Substitutions in a minibinder against replication protein RepA

The target is replication protein RepA from a Thermococci archaeon.

Target sequence: MKRRRAAPREIGEIKANDVRVRLIGVVISRTGDGDLIIDDGTGQARIVGDEIPEVPLKAVVKVIGRVVQEDPPEIYAEIVKDISNINREYYKKLVKLRREVGV

Starting binder sequence: MKKELKEEVKILIELMKQLNFDKEEYDEFYEIAKKRVEKLGKDPKERREALKQILESMKKAEEEQ

The predicted pose of the binder on its target:
């Protein structure tokens, strides 16, 4: 039975059997249709969806969505959030805690 | 509550306040908080109290979004 939680992934590790993923990347392009291209250093993914917010180029975004295809990676976004201004010290603490508890 | 657990609860609440979580992140964070409280809380009453405080803070944070 499908869980509500999206699997955190680097773009280069998205697999064909992934259903729902969480990605973080930098917006490197916007298409005329409003799709985003994001890059996380391991690959590039196309982000498609009905209500993708206007985020500037070079913004850091978090994307939660469903894998439409693995190669080239395409994600149908449920959530796109600009996290460029997030408190990075607290984010590092969260990442450390996540690693320590294995979540 | 013992000092170590109190400090951990403060840190967890501050993380929620400083990071703009979405629904998925709140669900994940609750699992993190539960495991941290279980690791640091030796008394079941203290663990329940700590989780209650964290859940109340989550509720408030979600309502403010």
């Amino acid at each position: 039975m499908k869980r509500r939680r999206a699997a955190p992934r680097e773009i280069g590790e998205i697999k064909a059997n992934d259903v729902r993923v969480r990605l973080i990347g930098v917006v490197i392009s916007r298409t005329g249709d409003g799709d985003l291209i994001i890059d996380d250093g391991t690959g590039q993914a196309r982000i498609v969806g009905d209500e993708i917010p206007e985020v500037p180029l070079k913004a850091v975004v978090k994307v939660i969505g469903r894998v439409v295809q693995e190669d080239p990676p395409e994600i149908y976004a449920e959530i796109v959030k600009d996290i460029s201004n997030i408190n990075r010290e607290y984010y590092k603490k969260l990442v450390k805690l996540r690693r320590e508890v294995g979540v | 509550m013992k000092k170590e657990l109190k400090e951990e609860v403060k840190i967890l609440i501050e993380l929620m306040k400083q990071l703009n979580f979405d629904k998925e992140e709140y669900d994940e964070f609750y699992e993190i908080a539960k495991k941290r409280v279980e690791k640091l809380g030796k008394d079941p009453k203290e663990r329940r109290e700590a989780l209650k405080q964290i859940l109340e803070s989550m509720k408030k944070a979600e309502e403010e979004q």

All structures and binding outcomes here are computed predictions, with no experimental measurement behind them.

When serine is modeled in place of binder Asp22, the complex is less stable than with the starting sequence, which remains the baseline. This loop aspartate forms a salt bridge with target Lys62 and rests against target Ile79. The variant cannot be placed reliably, but serine, uncharged and with little nonpolar surface, plausibly serves neither contact well.

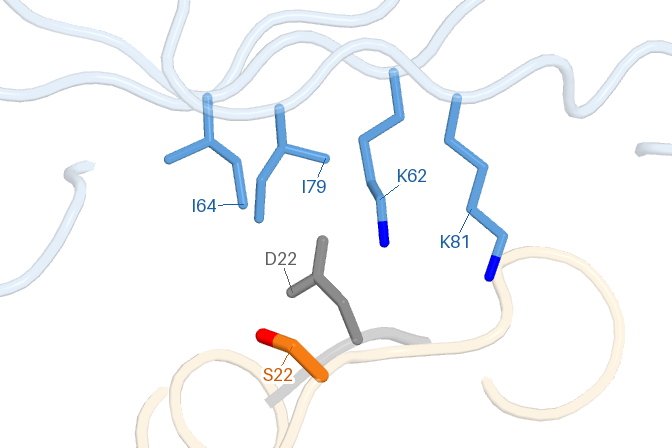
Serine in place of binder Asp22, with the old side chain gray, the new one orange, and target Lys62, Ile64, Ile79 and Lys81 blue. The close-ups each come from a single predicted structure, whose polar contacts are dashed; the description keeps to bonds found in a majority of the models.

Against the target, the design with phenylalanine in place of Gln18, glutamine in place of Glu24 and phenylalanine in place of Ile32 is predicted to perform far worse than the baseline. In the baseline, Gln18 in helix 1 touches target Tyr90. In helix 2, Glu24 pairs with target Arg20, and Ile32 sits among target Arg98, Val101 and Val103. No dependable pose emerges, so the lost charge and the added rings are all possible causes.

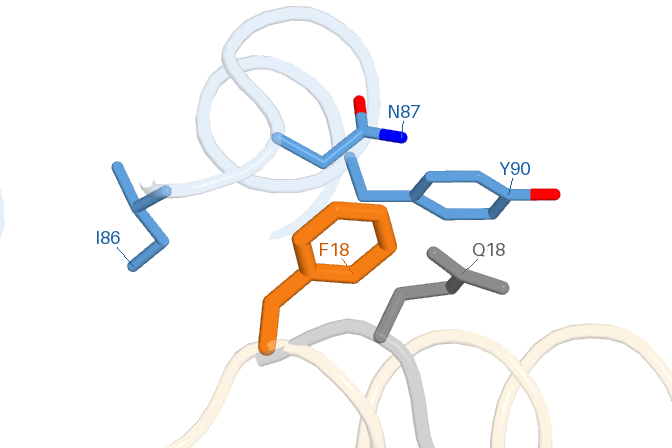
Phenylalanine in place of binder Gln18, overlaid on the earlier pose near target Ile86, Asn87 and Tyr90.

The binder bearing phenylalanine in place of Glu8 and arginine in place of both Glu25 and Ile32 is expected to stick far less well than the baseline. Glu8 only grazes target Leu97, whereas Glu25 forms a salt bridge with target Lys62. The new geometry is uncertain, but the arginines may be repelled by target Lys62 and Arg98.

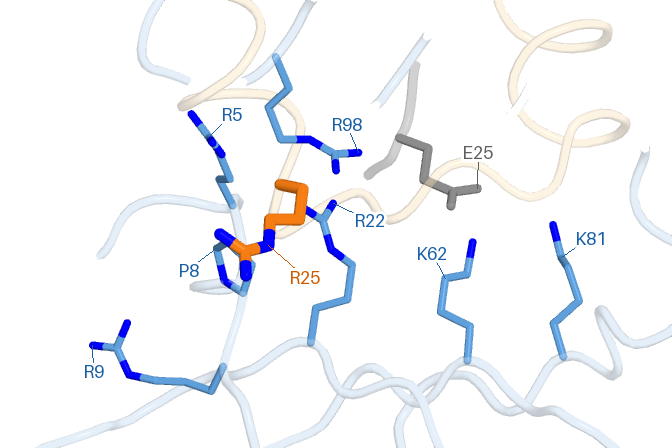
Arginine in place of binder Glu25, overlaid on the earlier pose near target Arg5, Arg22, Lys62 and Arg98.

For predicted binding, aspartate in place of Asn20, tyrosine in place of Lys23 and glutamate in place of Asp27 are together harmful. The backbone of loop residue Asn20 hydrogen bonds to target Lys81, while the other two positions, in helix 2, have no lasting target contact. With no reliable model of the variant, the contacts do not explain the decline.

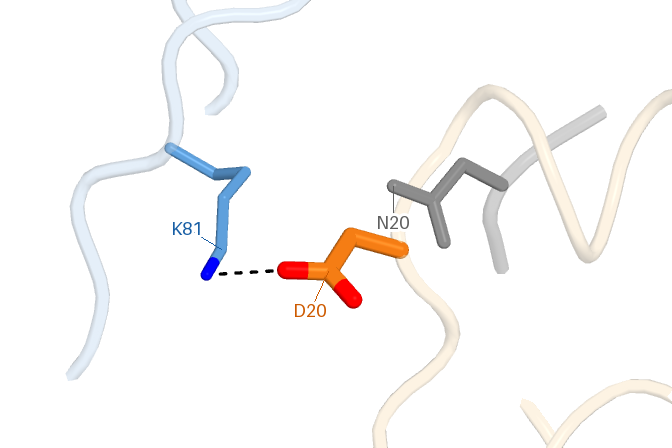
Aspartate in place of binder Asn20, beside target Lys81.

With isoleucine in place of Leu19, lysine in place of Glu24 and glutamine in place of Arg36, the modeled complex is strongly destabilized. Leu19, at the end of helix 1, lies on a hydrophobic patch of target Ile86, Tyr90, Tyr91 and Leu94. Arg36 in helix 2 touches target Leu97 and Val101 and pairs with target Glu100. The pose is unresolved, but altered branching at 19, a positive charge facing target Arg20 and the missing charge at 36 could each contribute.

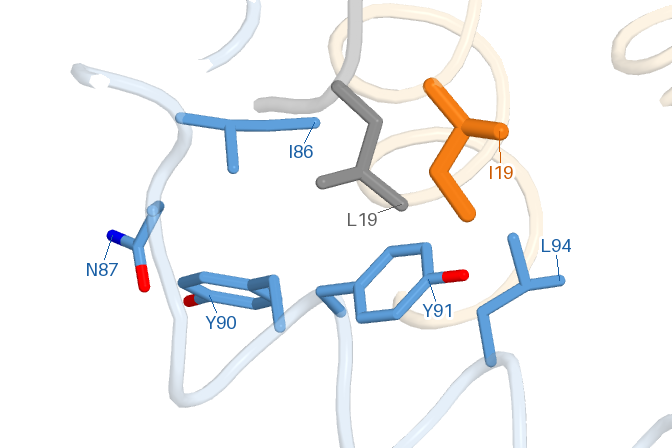
Isoleucine in place of binder Leu19, overlaid on the earlier pose near target Ile86, Tyr90, Tyr91 and Leu94.

The form with methionine in place of Gln18, alanine in place of Leu19 and aspartate in place of Glu24 performs far worse than the baseline in prediction. It finds no convincing position on the target. Shorter side chains at 19 and 24 may reach the hydrophobic patch and the region around target Arg20 less well, though the substitutions cannot be separated here.

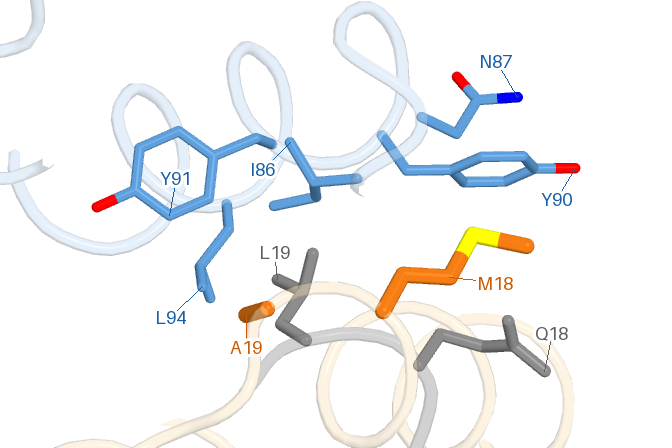
Alanine in place of binder Leu19 and methionine in place of Gln18, with target Ile86, Asn87, Tyr90, Tyr91 and Leu94.

A binder carrying aspartate in place of Glu8 and methionine in place of Leu19 is predicted to stick about as well as the baseline, which is retained. Asp8 in helix 1 gains a salt bridge to target Lys93 and firmer contact with target Leu97. Met19 lies against target Ile83 and Ile86, giving up the tyrosines and Leu94 of the patch. These gains and losses may cancel.

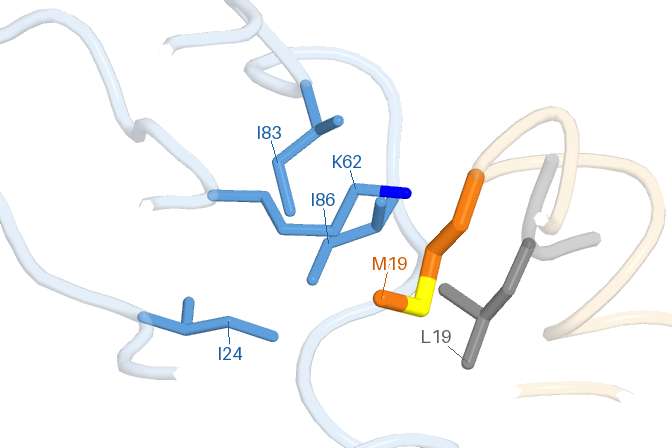
Methionine in place of binder Leu19, with the old binder overlaid on the new pose near target Ile24, Lys62, Ile83 and Ile86.

For computed binding, alanine in place of Leu19 is harmful on its own. The variant's placement is uncertain, but a methyl group probably covers too little of the hydrophobic patch that leucine occupies. The decline is smaller than when Met18 and Asp24 accompany it, suggesting that at least one of those adds a cost.

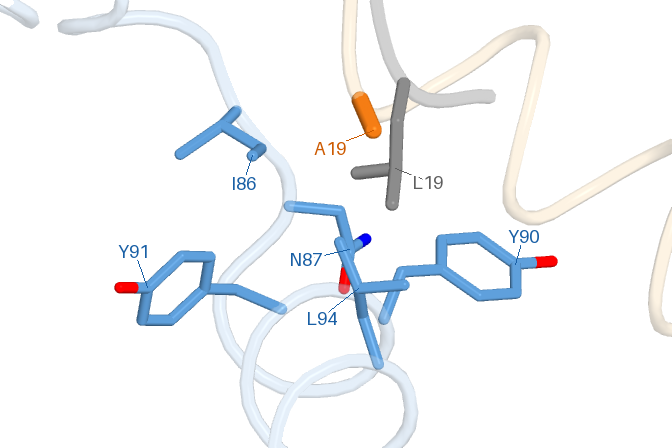
Alanine in place of binder Leu19, with target Ile86, Tyr90, Tyr91 and Leu94.

When methionine in place of Leu19, valine in place of Asp22 and glutamate in place of Arg48 are modeled together, the complex is stabilized, and all three enter the baseline. Met19 now contacts target Asn87, Tyr90, Tyr91 and Leu94. Val22 keeps the contact with target Ile79 without the salt bridge, so a charge at 22 is dispensable here. Position 48 in helix 3 stays off the interface. Binder Leu15 also reaches target Lys93, and binder Asn20 gains hydrogen bonds to target Lys62 and Lys81. Valine may suit its nonpolar neighbor, but the credit belongs to the combination.

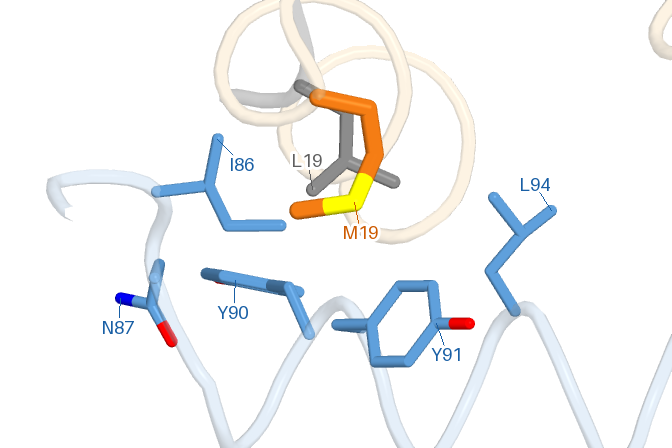
Methionine in place of binder Leu19, with target Ile86, Asn87, Tyr90, Tyr91 and Leu94.

Against the target, the design with proline in place of Leu15, serine in place of Gln18 and leucine in place of Phe21 is predicted to fare far worse than the new baseline. Leu15 normally contacts target Tyr90, Lys93 and Leu94, Gln18 meets target Asn87 and Tyr90, and loop residue Phe21 touches target Leu94. No trustworthy pose results. Proline lacks a backbone amide hydrogen and may distort helix 1, while the other substitutions may reduce packing.

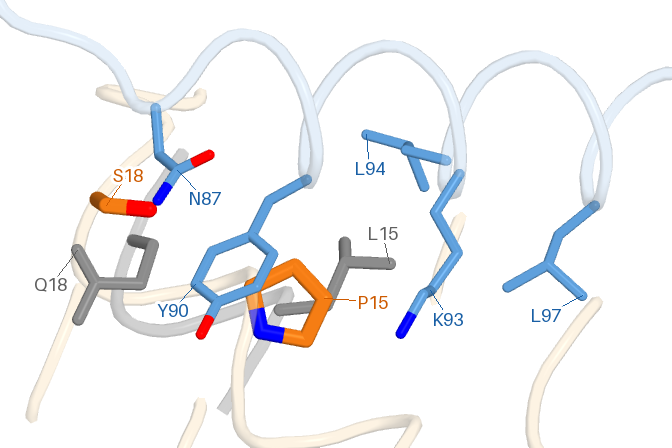
Proline in place of binder Leu15 and serine in place of Gln18, with target Asn87, Tyr90, Lys93 and Leu94.

The binder bearing methionine in place of Phe21 and valine in place of Ile54 is expected to stick better than the baseline, and both substitutions carry forward. Met21 keeps the contact with target Leu94, and position 54 in helix 3 has no steady contact before or after. Binder Glu8 gains a salt bridge to target Lys93, and binder Gln18 meets target Ile86 and hydrogen bonds to the backbone of target Asn87, although binder Leu15 and Met19 lose some packing. Either substitution could be letting helix 1 settle differently.

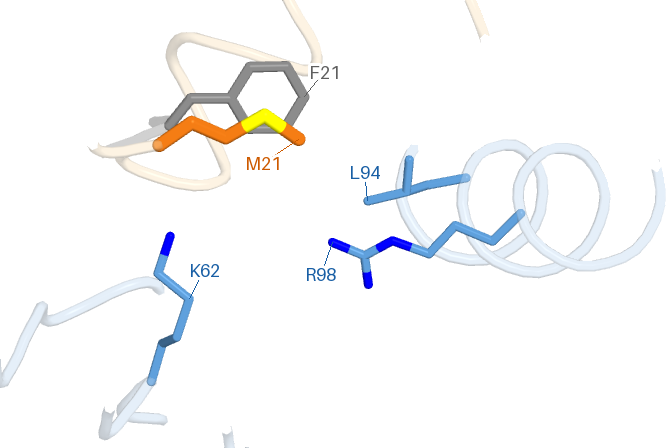
Methionine in place of binder Phe21, with target Lys62, Leu94 and Arg98.

For predicted binding, arginine in place of Glu28 is very harmful. This helix 2 glutamate forms salt bridges with target Arg22 and Arg98. The variant has no well-defined pose, but reversing the charge most likely turns that attraction into repulsion.

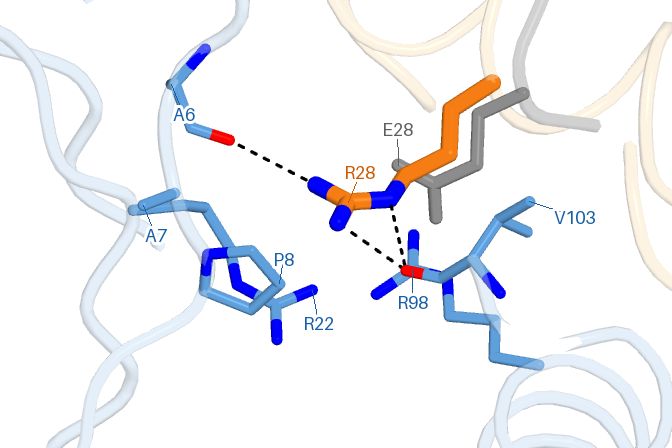
Arginine in place of binder Glu28, with target Pro8, Arg22, Arg98 and Val103.

Modeling valine in place of Ile11, histidine in place of Leu12 and tryptophan in place of Met21 greatly destabilizes the complex. In helix 1, Val11 keeps target Lys93 and adds target Tyr90, and His12 rests on target Leu94 and Leu97, where leucine only brushed the latter. Trp21, however, makes just glancing contact with target Lys62, Leu94 and Arg98. The binder also loses the Glu8 salt bridge and some packing by Gln18 and Met19. The bulky indole or the polar histidine may fit poorly.

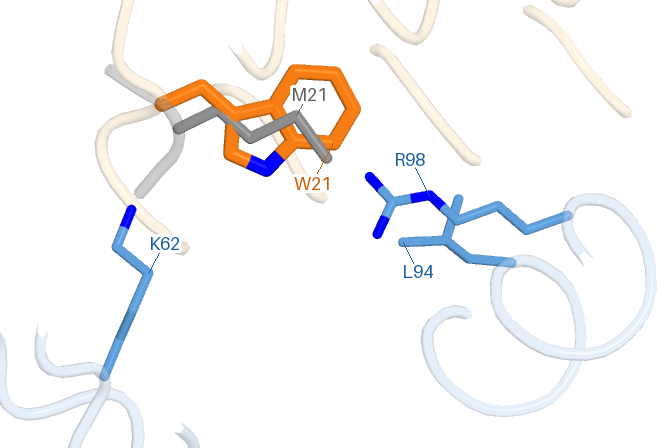
Tryptophan in place of binder Met21, with target Lys62, Leu94 and Arg98.

Against the target, the form with proline in place of Lys2 is predicted to perform better, and it becomes the baseline. Neither residue at this N-terminal loop position holds a target contact. Elsewhere, binder Glu8 trades its salt bridge for contact with target Leu97, Ile11 reaches target Tyr90 and Leu15 reaches target Ile86, while Gln18 leaves target Tyr90 and Met19 leaves target Ile83. Proline often suits the approach to a helix, but the contacts give no direct explanation.

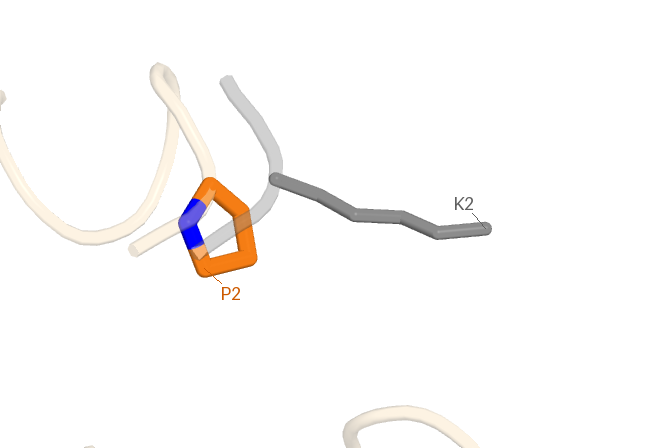
Proline in place of binder Lys2, with the old binder overlaid on the new pose and no target residue near enough to draw.

The binder with proline in place of Glu14 and alanine in place of Asn20 is expected to stick far less well than the baseline. Pro14 still touches target Tyr90 and Ala20 still touches target Lys81. However, the hydrogen bonds from binder position 20 to target Lys62 and from Gln18 to target Asn87 disappear, as does the contact of Leu15 with target Ile86. Gains along helix 2 do not compensate. A proline within helix 1, a changed loop or both may be responsible.

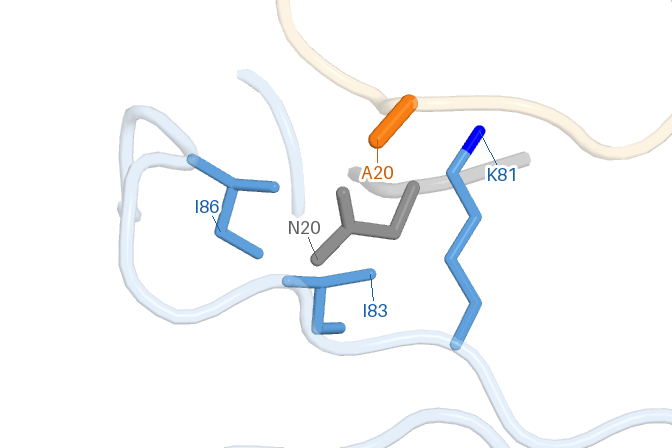
Alanine in place of binder Asn20, with the old binder overlaid on the new pose near target Lys81, Ile83 and Ile86.

For computed binding, aspartate in place of Glu24 is strongly detrimental. Both acids form a salt bridge with target Arg20, but only glutamate also lies against target Arg5 and hydrogen bonds to the backbone of target Ala6. Binder Glu31 loses its salt bridge to target Arg5, and binder Met19 and Lys39 lose packing, despite new polar contacts from binder Lys35 and Arg36. With the charge unchanged, the reach of glutamate's extra methylene appears to matter.

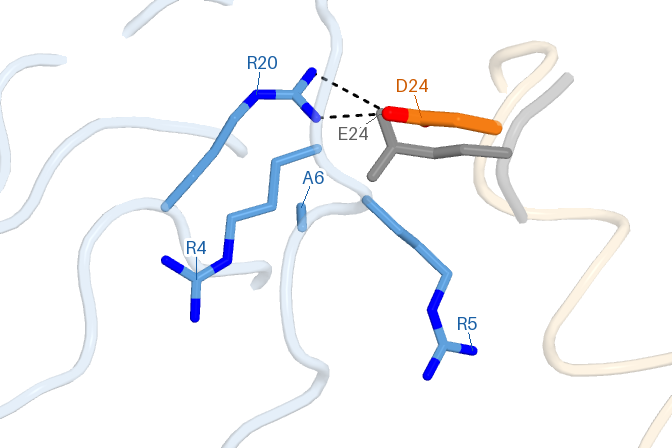
Aspartate in place of binder Glu24, with target Arg4, Arg5, Ala6 and Arg20.

The best design overall carries Pro2, Met19, Met21, Val22, Glu48 and Val54. It is predicted to bind far better than the starting binder, and its interface is modeled with confidence.

Final binder sequence: MPKELKEEVKILIELMKQMNMVKEEYDEFYEIAKKRVEKLGKDPKEREEALKQVLESMKKAEEEQ

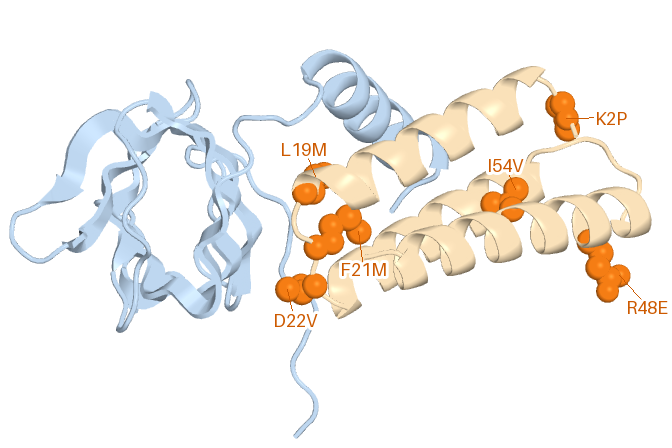
The final complex, with the target pale blue, the binder pale orange and the side chains that differ from the start as orange spheres.

The predictions favor a binder that covers RepA's hydrophobic surface and offers acids to the basic residues beside it. On helix 1, Ile11, Leu15 and a sizeable nonpolar residue at 19 cover the region of target Ile86, Tyr90, Tyr91 and Leu94, while Gln18 hydrogen bonds to target Asn87. In the loop, the Asn20 backbone bonds to target Lys62 and Val22 meets target Ile79, although Val22, like Met19 and Met21, is favored only in combination. On helix 2, glutamates at 24, 25, 28 and 31 engage target Arg5, Arg20, Arg22, Lys62 and Arg98, while nonpolar Phe29 and Ile32 cover target Leu94, Leu97, Val101 and Val103.

Among single substitutions, the predictions weigh most against reversing the charge at 28 or shortening the glutamate at 24, and also against alanine at 19 and serine at 22. With less certainty, since these occur only alongside other substitutions, they disfavor proline within helix 1, positive charge at 24, 25 or 32, tryptophan at 21 and phenylalanine at 18 or 32.